Variants of a helical minibinder against a polyketide cyclase

Target, a polyketide cyclase: MTTNRRTIAATPGEVWDVLADGWLYPLWVVGATRIRDVDDDWPTKGSRIHHSVGAWPVMIDDHTRVLDVVPGRSLTLRARAWPMGEADVVLRLSDVGVETEVTIEEEVVSGPGTLIPSPVTALSLKWRNVETLRRLAFVVEGRRGTPS

Starting binder, 89 residues: QIYTTLEEFKDKMDELVEELAYEDDEDRREEIADEIVDVYFNYRDINPELFFEPEELEIRGSSLKVMRIFSYYLMKFAKLYYEYQAAQQ

Backbone model:
């Protein structure tokens, strides 16, 4: 299991609003290419984001599914970790004063990636999830400048 | 630590990838992996033109250059790690 952390200059509610909007997924999730549909009840348990992975002309239609959710606090996903197979991803939000610490934990759980030695997959996931959290921070912090 | 020249960046990345490949302790491997990622992103932050096409600079998104550079070091690590494990058999 690989763990990444980042502090985002926003409240947990502001971070959660981004996570709870499945149509924003490709803005911050590295490797997400196209969203075909988002279930109306995302991110309730069992709800899905329907997306495409790969590069044309080799595109696979698949989905990311919510395995568990504690609204405003955590989101557990089963996601396609191209080209490794599937991964379980746990996002957690902690209020750290005027900011939010976001933790991503990720583990490859099925497919060819399970045959790769743990140190190799750990480095790949650690790199990818630093970028994911940098993008998430960019999206969240950019939205705070909007009146609402 | 921030490395400002391409030569310094490449030398440090090569050093860390090799160190990671030969390290058996899981806690130390995590520390070395953290340092690899820090060196990579710190150098990228200083030298965005080496990592992004001009049209990508405003979004700070992924590009083929970014994918190739990290993939190169990931594959270098994987090769050294497999060779080390095989030599211990």
């Amino acid at each position: 299991m690989t763990t990444n952390r980042r502090t985002i200059a926003a409240t947990p509610g502001e971070v959660w609003d981004v996570l709870a909007d499945g149509w924003l997924y490709p803005l911050w999730v590295v490797g997400a290419t196209r969203i075909r549909d988002v279930d109306d009840d995302w991110p309730t348990k069992g709800s899905r984001i329907h997306h495409s992975v790969g590069a044309w002309p080799v595109m696979i239609d698949d989905h990311t599914r919510v395995l568990d959710v504690v609204p405003g606090r955590s989101l557990t996903l089963r996601a396609r970790a191209w080209p490794m197979g599937e991964a379980d991803v746990v996002l957690r939000l902690s209020d750290v004063g005027v900011e939010t610490e976001v933790t991503i934990e990720e583990e490859v759980v099925s497919g060819p990636g399970t045959l790769i030695p743990s140190p190799v997959t750990a480095l790949s996931l650690k790199w990818r999830n630093v970028e994911t959290l940098r993008r998430l921070a960019f999206v969240v912090e950019g939205r705070r400048g909007t009146p609402s | 630590q921030i490395y400002t020249t391409l030569e310094e960046f490449k030398d440090k990345m090569d050093e860390l990838v090799e160190e990671l490949a030969y390290e058996d302790d899981e806690d130390r491997r995590e520390e070395i992996a953290d340092e690899i990622v820090d060196v990579y992103f710190n150098y990228r932050d200083i030298n965005p033109e080496l990592f992004f096409e001009p049209e990508e600079l405003e979004i700070r998104g992924s590009s083929l250059k970014v994918m190739r550079i990290f993939s190169y070091y990931l594959m270098k690590f994987a090769k050294l790690y497999y060779e080390y494990q095989a030599a211990q058999q």

The site was a helical stretch of the target from P119 to R135, together with P117 in the preceding loop. It offered a nonpolar surface of P117, P119, V120, L123, W127 and V130, bordered by the charges of K126, E131 and R134. In the starting design, binder helix 2 lay along the part from L123 to R134, and binder helix 4 covered the part from P117 to W127. All structures and outcomes here came from structure prediction, and no binding was measured.

The first mutant, V37->M in binder helix 2, was strongly disfavored by the calculation. V37 had sat against target K126, W127 and V130, and with methionine the binder could not be placed reliably. A short, branched side chain probably suited this space better than a longer one. The starting design remained the running best.

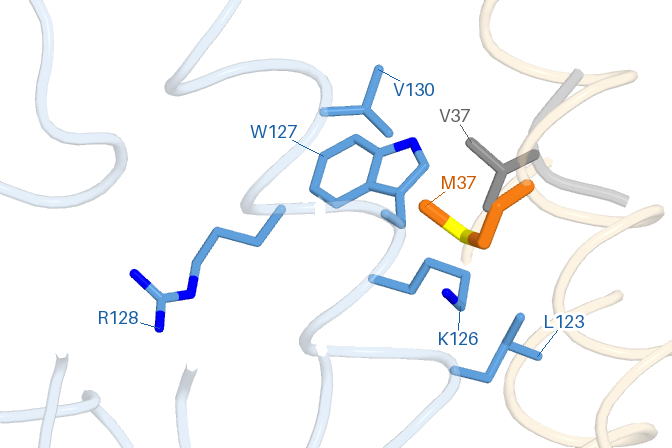
V37->M overlaid on the earlier pose near target L123, K126, W127, R128 and V130, with the old side chain gray, the new one orange and target residues blue. Dashes in these pictures mark polar contacts in a single prediction; the text goes by what most predictions agree on, which may be fewer bonds.

Y40->E, also in helix 2, was far inferior by the score. The tyrosine had rested against target W127, whereas the mutant gave no dependable complex. Putting a carboxylate beside the indole presumably removed useful ring packing and left a charge in nonpolar surroundings.

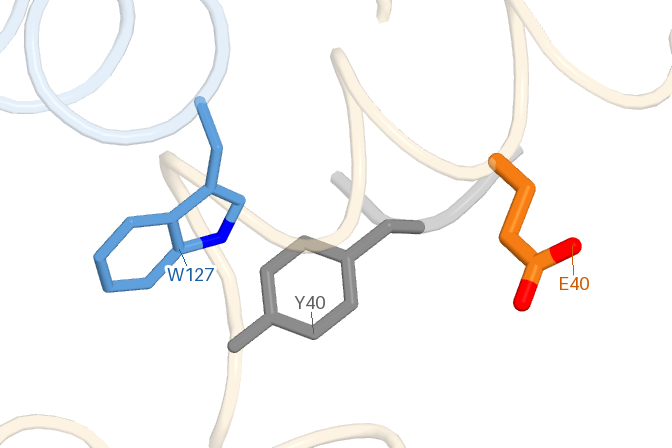
Y40->E beside target W127, with the mutant superposed on the earlier pose.

A33->F in helix 2 and R60->E in a binder loop were made together, and the calculation heavily disfavored the pair. A33 had touched target K126, while R60 had no consistent partner on the target. The mutant's position was uncertain. Crowding by the phenyl ring was a plausible cause, but neither mutation was tested alone.

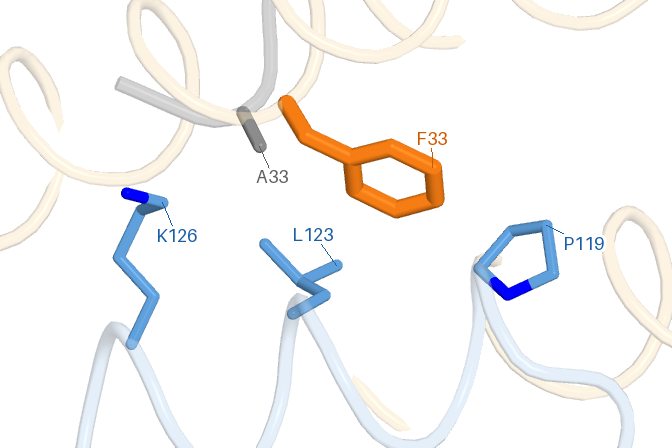
A33->F laid onto the earlier pose, with target P119, L123 and K126.

R44->K in helix 2 was much inferior by the score. R44 had formed a salt bridge with target E131 while lying close to the like charge of target R134. Lysine kept the positive charge, yet no convincing arrangement emerged, suggesting that the reach or the broader hydrogen bonding of arginine mattered.

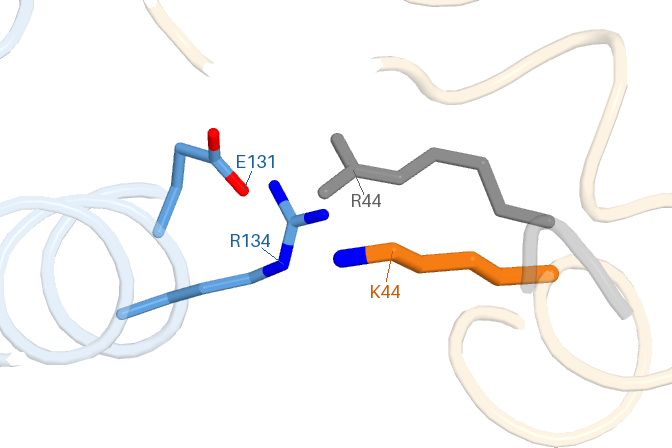
R44->K with target E131 and R134.

F41->V in helix 2 was sharply disfavored. The ring had spanned target W127, V130 and E131, and the valine mutant had no well-defined placement. Valine was probably too small to cover that surface, and it is also less suited to a helix.

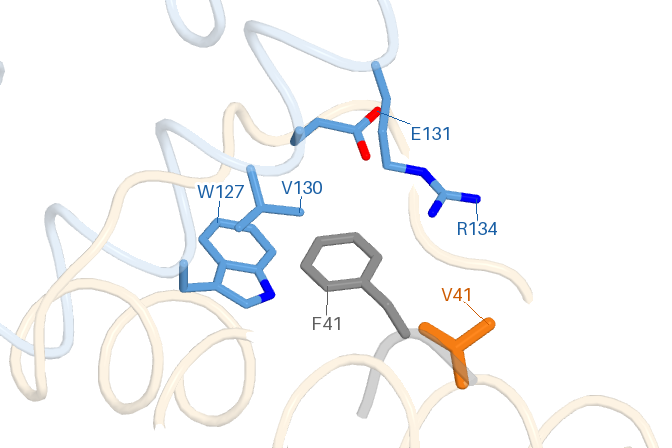
F41->V superposed on the earlier pose, near target W127, V130, E131 and R134.

The next mutant combined E30->D and D45->E, both in helix 2, and was superior to the starting design by the score. E30 had only grazed target K126, whereas the shorter D30 formed a salt bridge with it. D45 had paired with target R134, but E45 kept no regular contact. The new bridge may have outweighed the lost one, although the two effects were not separated. Both mutations were carried forward in the running best.

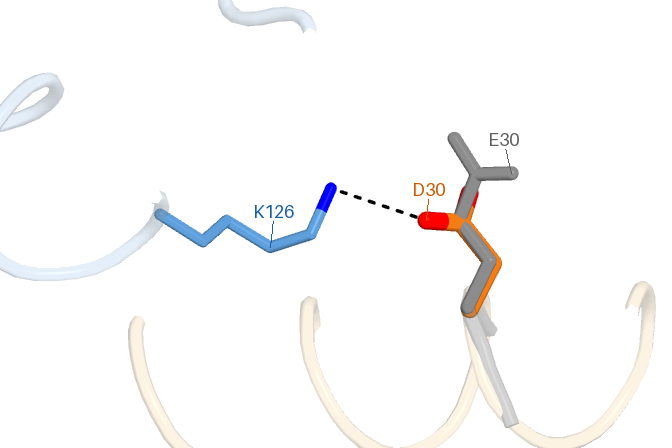
E30->D next to target K126.

T5->D, in a binder loop, left the score essentially unchanged. Neither threonine nor aspartate made lasting contact with the target, consistent with a position outside the interface. The mutation was not kept.

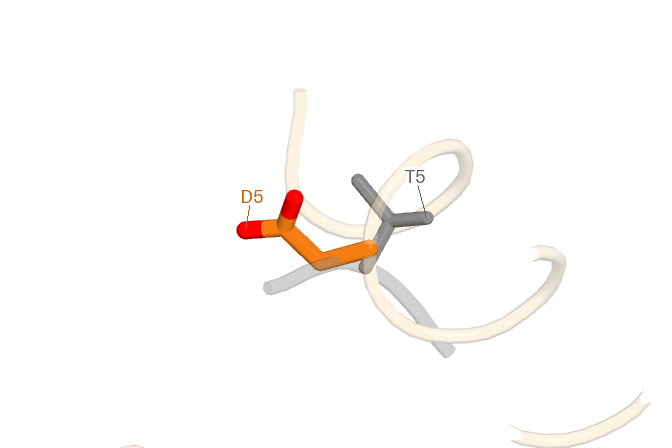
T5->D, with no target residue near enough to be drawn.

Y82->L in helix 4 was favored by the calculation. The tyrosine had lain against target P117, which leucine only brushed, and binder F41 also lost its contact with target E131. These reduced contacts did not explain the improvement. L82 joined D30 and E45 in the running best.

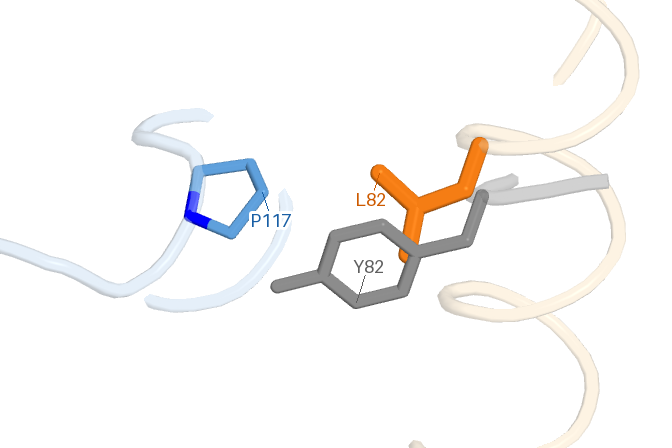
Y82->L next to target P117.

Y81->F, at the neighboring position, scored about level with the running best and was not retained. Phenylalanine covered target P117 and P119 just as tyrosine had. The ring appeared to supply the packing against these prolines, with little contribution from the hydroxyl.

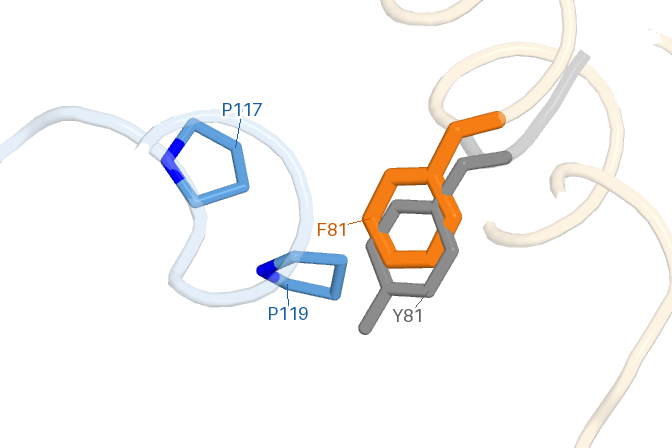
Y81->F with target P117 and P119.

A33->N in helix 2, paired with Y81->V in helix 4, was far inferior by the score. A33 had met target K126 and Y81 had met P117 and P119, but the double mutant could not be positioned with confidence. A larger polar group at 33, loss of the ring at 81, or both could have been responsible.

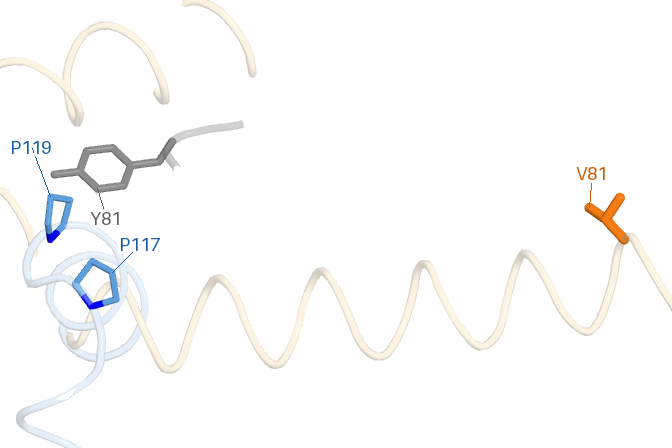
Y81->V overlaid on the earlier pose, beside target P117 and P119.

F70->I in helix 4 was neither favored nor disfavored. F70 had reached target L123 and W127, while isoleucine reached only W127. Around it, binder M13 and I36 gained contact with W127, binder F41 exchanged W127 for E131, and binder L74 lost a contact it had with target V120. This repacking may have compensated for the smaller side chain. The running best kept F70.

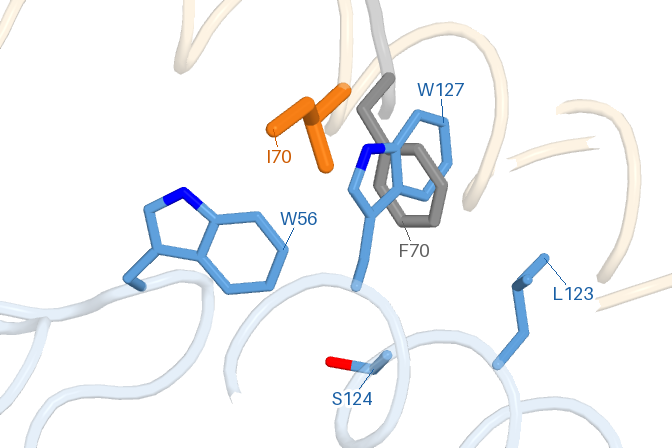
F70->I among target W56, L123, S124 and W127.

F41->I in helix 2 was strongly disfavored by the calculation. Phenylalanine had contacted target W127 and V130, but isoleucine held only V130. The binder also shifted on the target, and its F70 came away from L123. As with valine, a smaller branched side chain seemed a poor substitute for this ring.

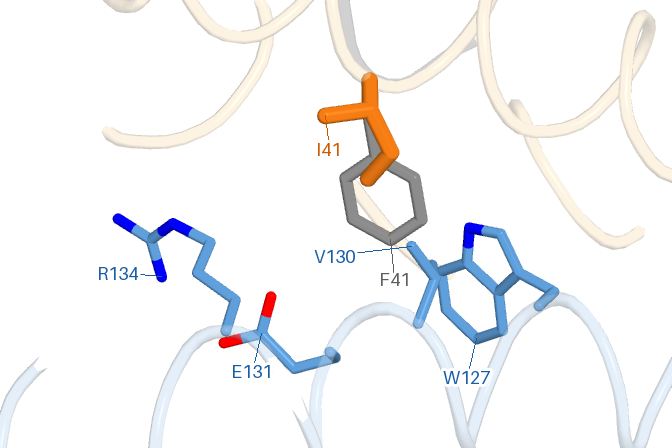
F41->I with target W127, V130, E131 and R134.

D34->H in helix 2 was inferior by a wide margin. The aspartate had both leaned on target K126 and formed a salt bridge with it, and the mutant yielded no trustworthy pose. Histidine, bulkier and mostly neutral, was unlikely to replace that charge pairing.

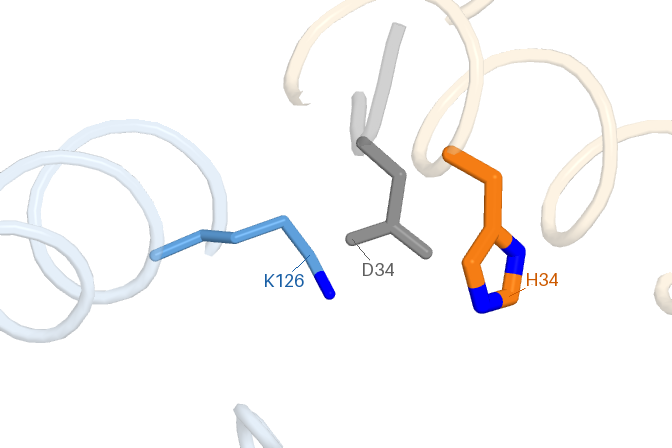
D34->H near target K126, laid onto the earlier pose.

D34->P, at the same position, was also heavily disfavored. Again the prediction did not settle on a complex. Proline removed the carboxylate that had paired with target K126 and, lacking a backbone amide hydrogen, may also have disturbed helix 2.

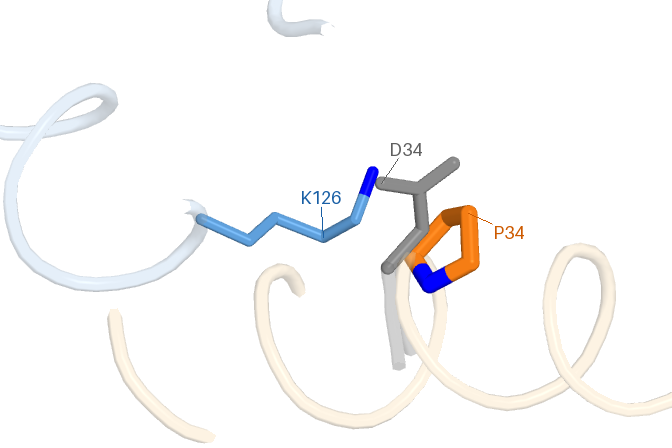
D34->P superposed on the earlier pose, with target K126.

V66->D in helix 4 was superior by the score. Although V66 had packed against target W127 in the starting design, it made only glancing contact in the running best, and aspartate did the same. The contacts therefore offered no explanation for the gain. D66 was added to the running best alongside D30, E45 and L82.

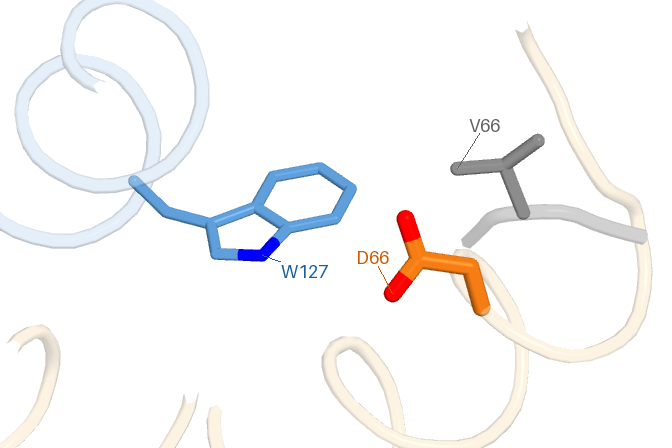
V66->D near target W127.

The calculation strongly disfavored I36->F in helix 2. Isoleucine had nestled against target L123, and with phenylalanine the binding mode became uncertain. Since both side chains are hydrophobic, the size or shape of the ring was the likelier problem.

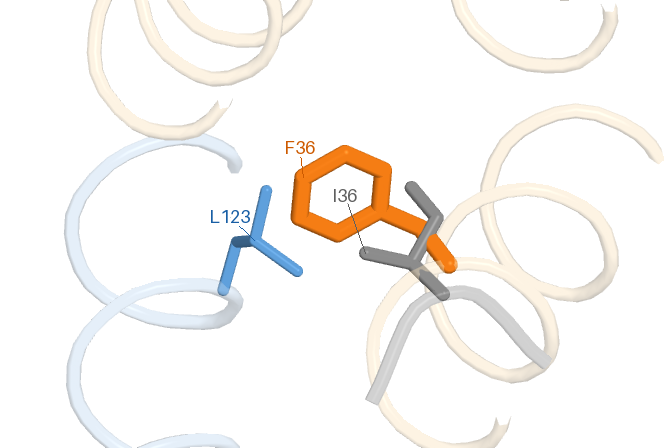
I36->F overlaid on the earlier pose, beside target L123.

D34->Y in helix 2 was far inferior to the running best by the score. The packing and salt bridge with target K126 disappeared, the binder moved, and the tyrosine merely skimmed target W127. Histidine, proline and tyrosine differ greatly in shape but all lack the negative charge, which pointed to the lost salt bridge as a shared cause.

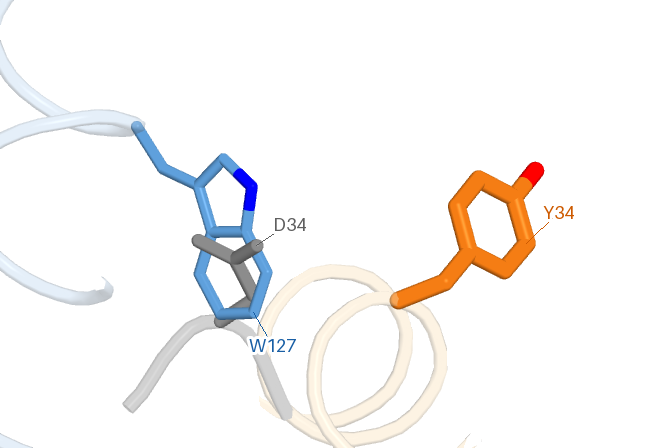
D34->Y near target W127, with the old binder laid onto the new pose.

D30->E and F41->Y, made together in helix 2, were greatly disfavored. D30 had bridged to target K126 and F41 had covered W127 and V130, while the mutant had no reliable placement. Restoring glutamate may have weakened the bridge, and the added hydroxyl may have fitted poorly at 41, but the loss could not be assigned to either alone.

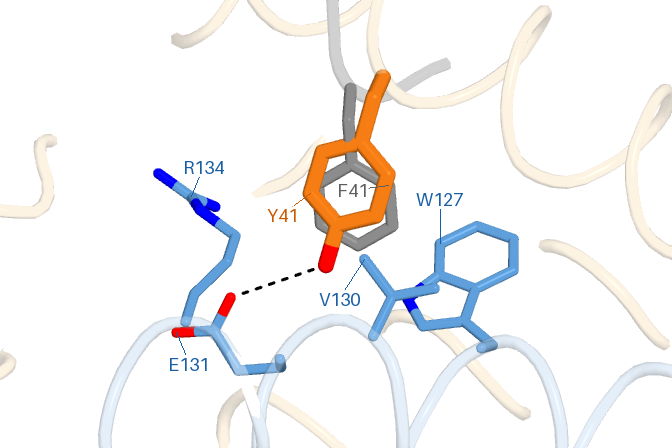
F41->Y among target W127, V130, E131 and R134.

F77->I in helix 4 was about equal to the running best by the score. F77 had contacted target P119, V120 and L123, and isoleucine kept P119 and L123. Binder L74 lost target V120 and S124, and binder A78 lost V120. Meanwhile binder L20 reached target L123, and binder E26 and D30 formed hydrogen bonds to the backbone of target M1 and T3, respectively. These gains and losses may have cancelled, and the mutation was not kept.

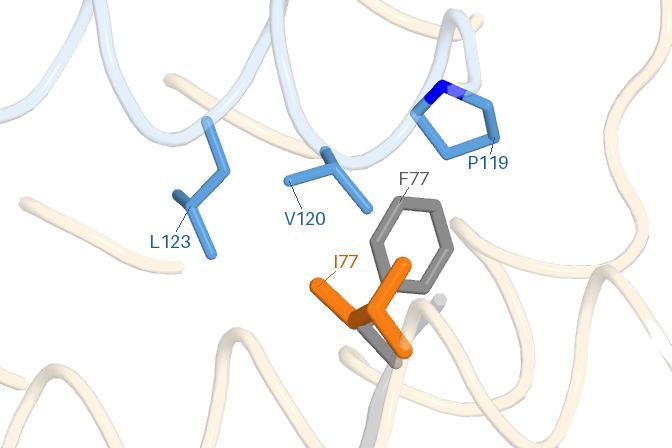
F77->I with target P119, V120 and L123.

The best design overall carried E30->D, D45->E, V66->D and Y82->L, and was far superior to the starting design by the score.

Its sequence: QIYTTLEEFKDKMDELVEELAYEDDEDRRDEIADEIVDVYFNYREINPELFFEPEELEIRGSSLKDMRIFSYYLMKFAKLYLEYQAAQQ

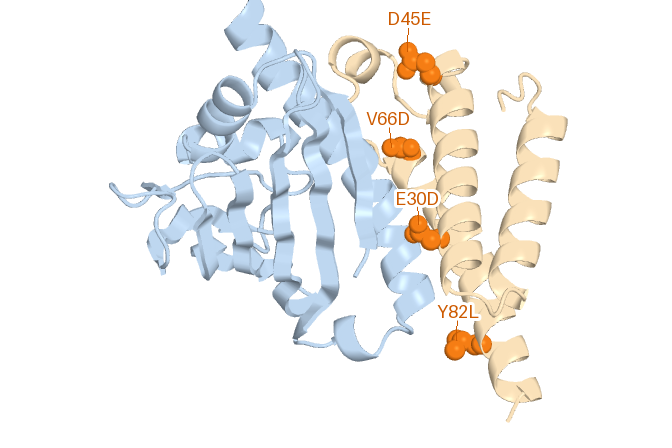
The whole final complex, with the target pale blue, the binder pale orange and the side chains that differ from the start as orange spheres.

Taken together, the predictions favored a binder whose helix 2 fitted closely around target L123, K126, W127 and V130. They favored compact aliphatic side chains at binder I36 and V37, and aromatic rings at Y40 and F41 against W127. Around that core they favored matched charges, with binder D30 and D34 paired to target K126, and arginine rather than lysine at 44 for target E131. The evidence for D30, and for keeping A33 small, came only from double mutants.

On binder helix 4, F70, L74, F77, A78 and Y81 gave nonpolar cover from target W127 to P117. The predictions were more tolerant here, accepting isoleucine at 70 or 77 and phenylalanine at 81 without a gain. At the edges they favored binder D66 and L82, for reasons the contacts did not reveal. For predicted binding, the changes to avoid were larger side chains at 36 or 37, loss of the ring at 40 or 41, loss of the acid at 34, and lysine in place of R44.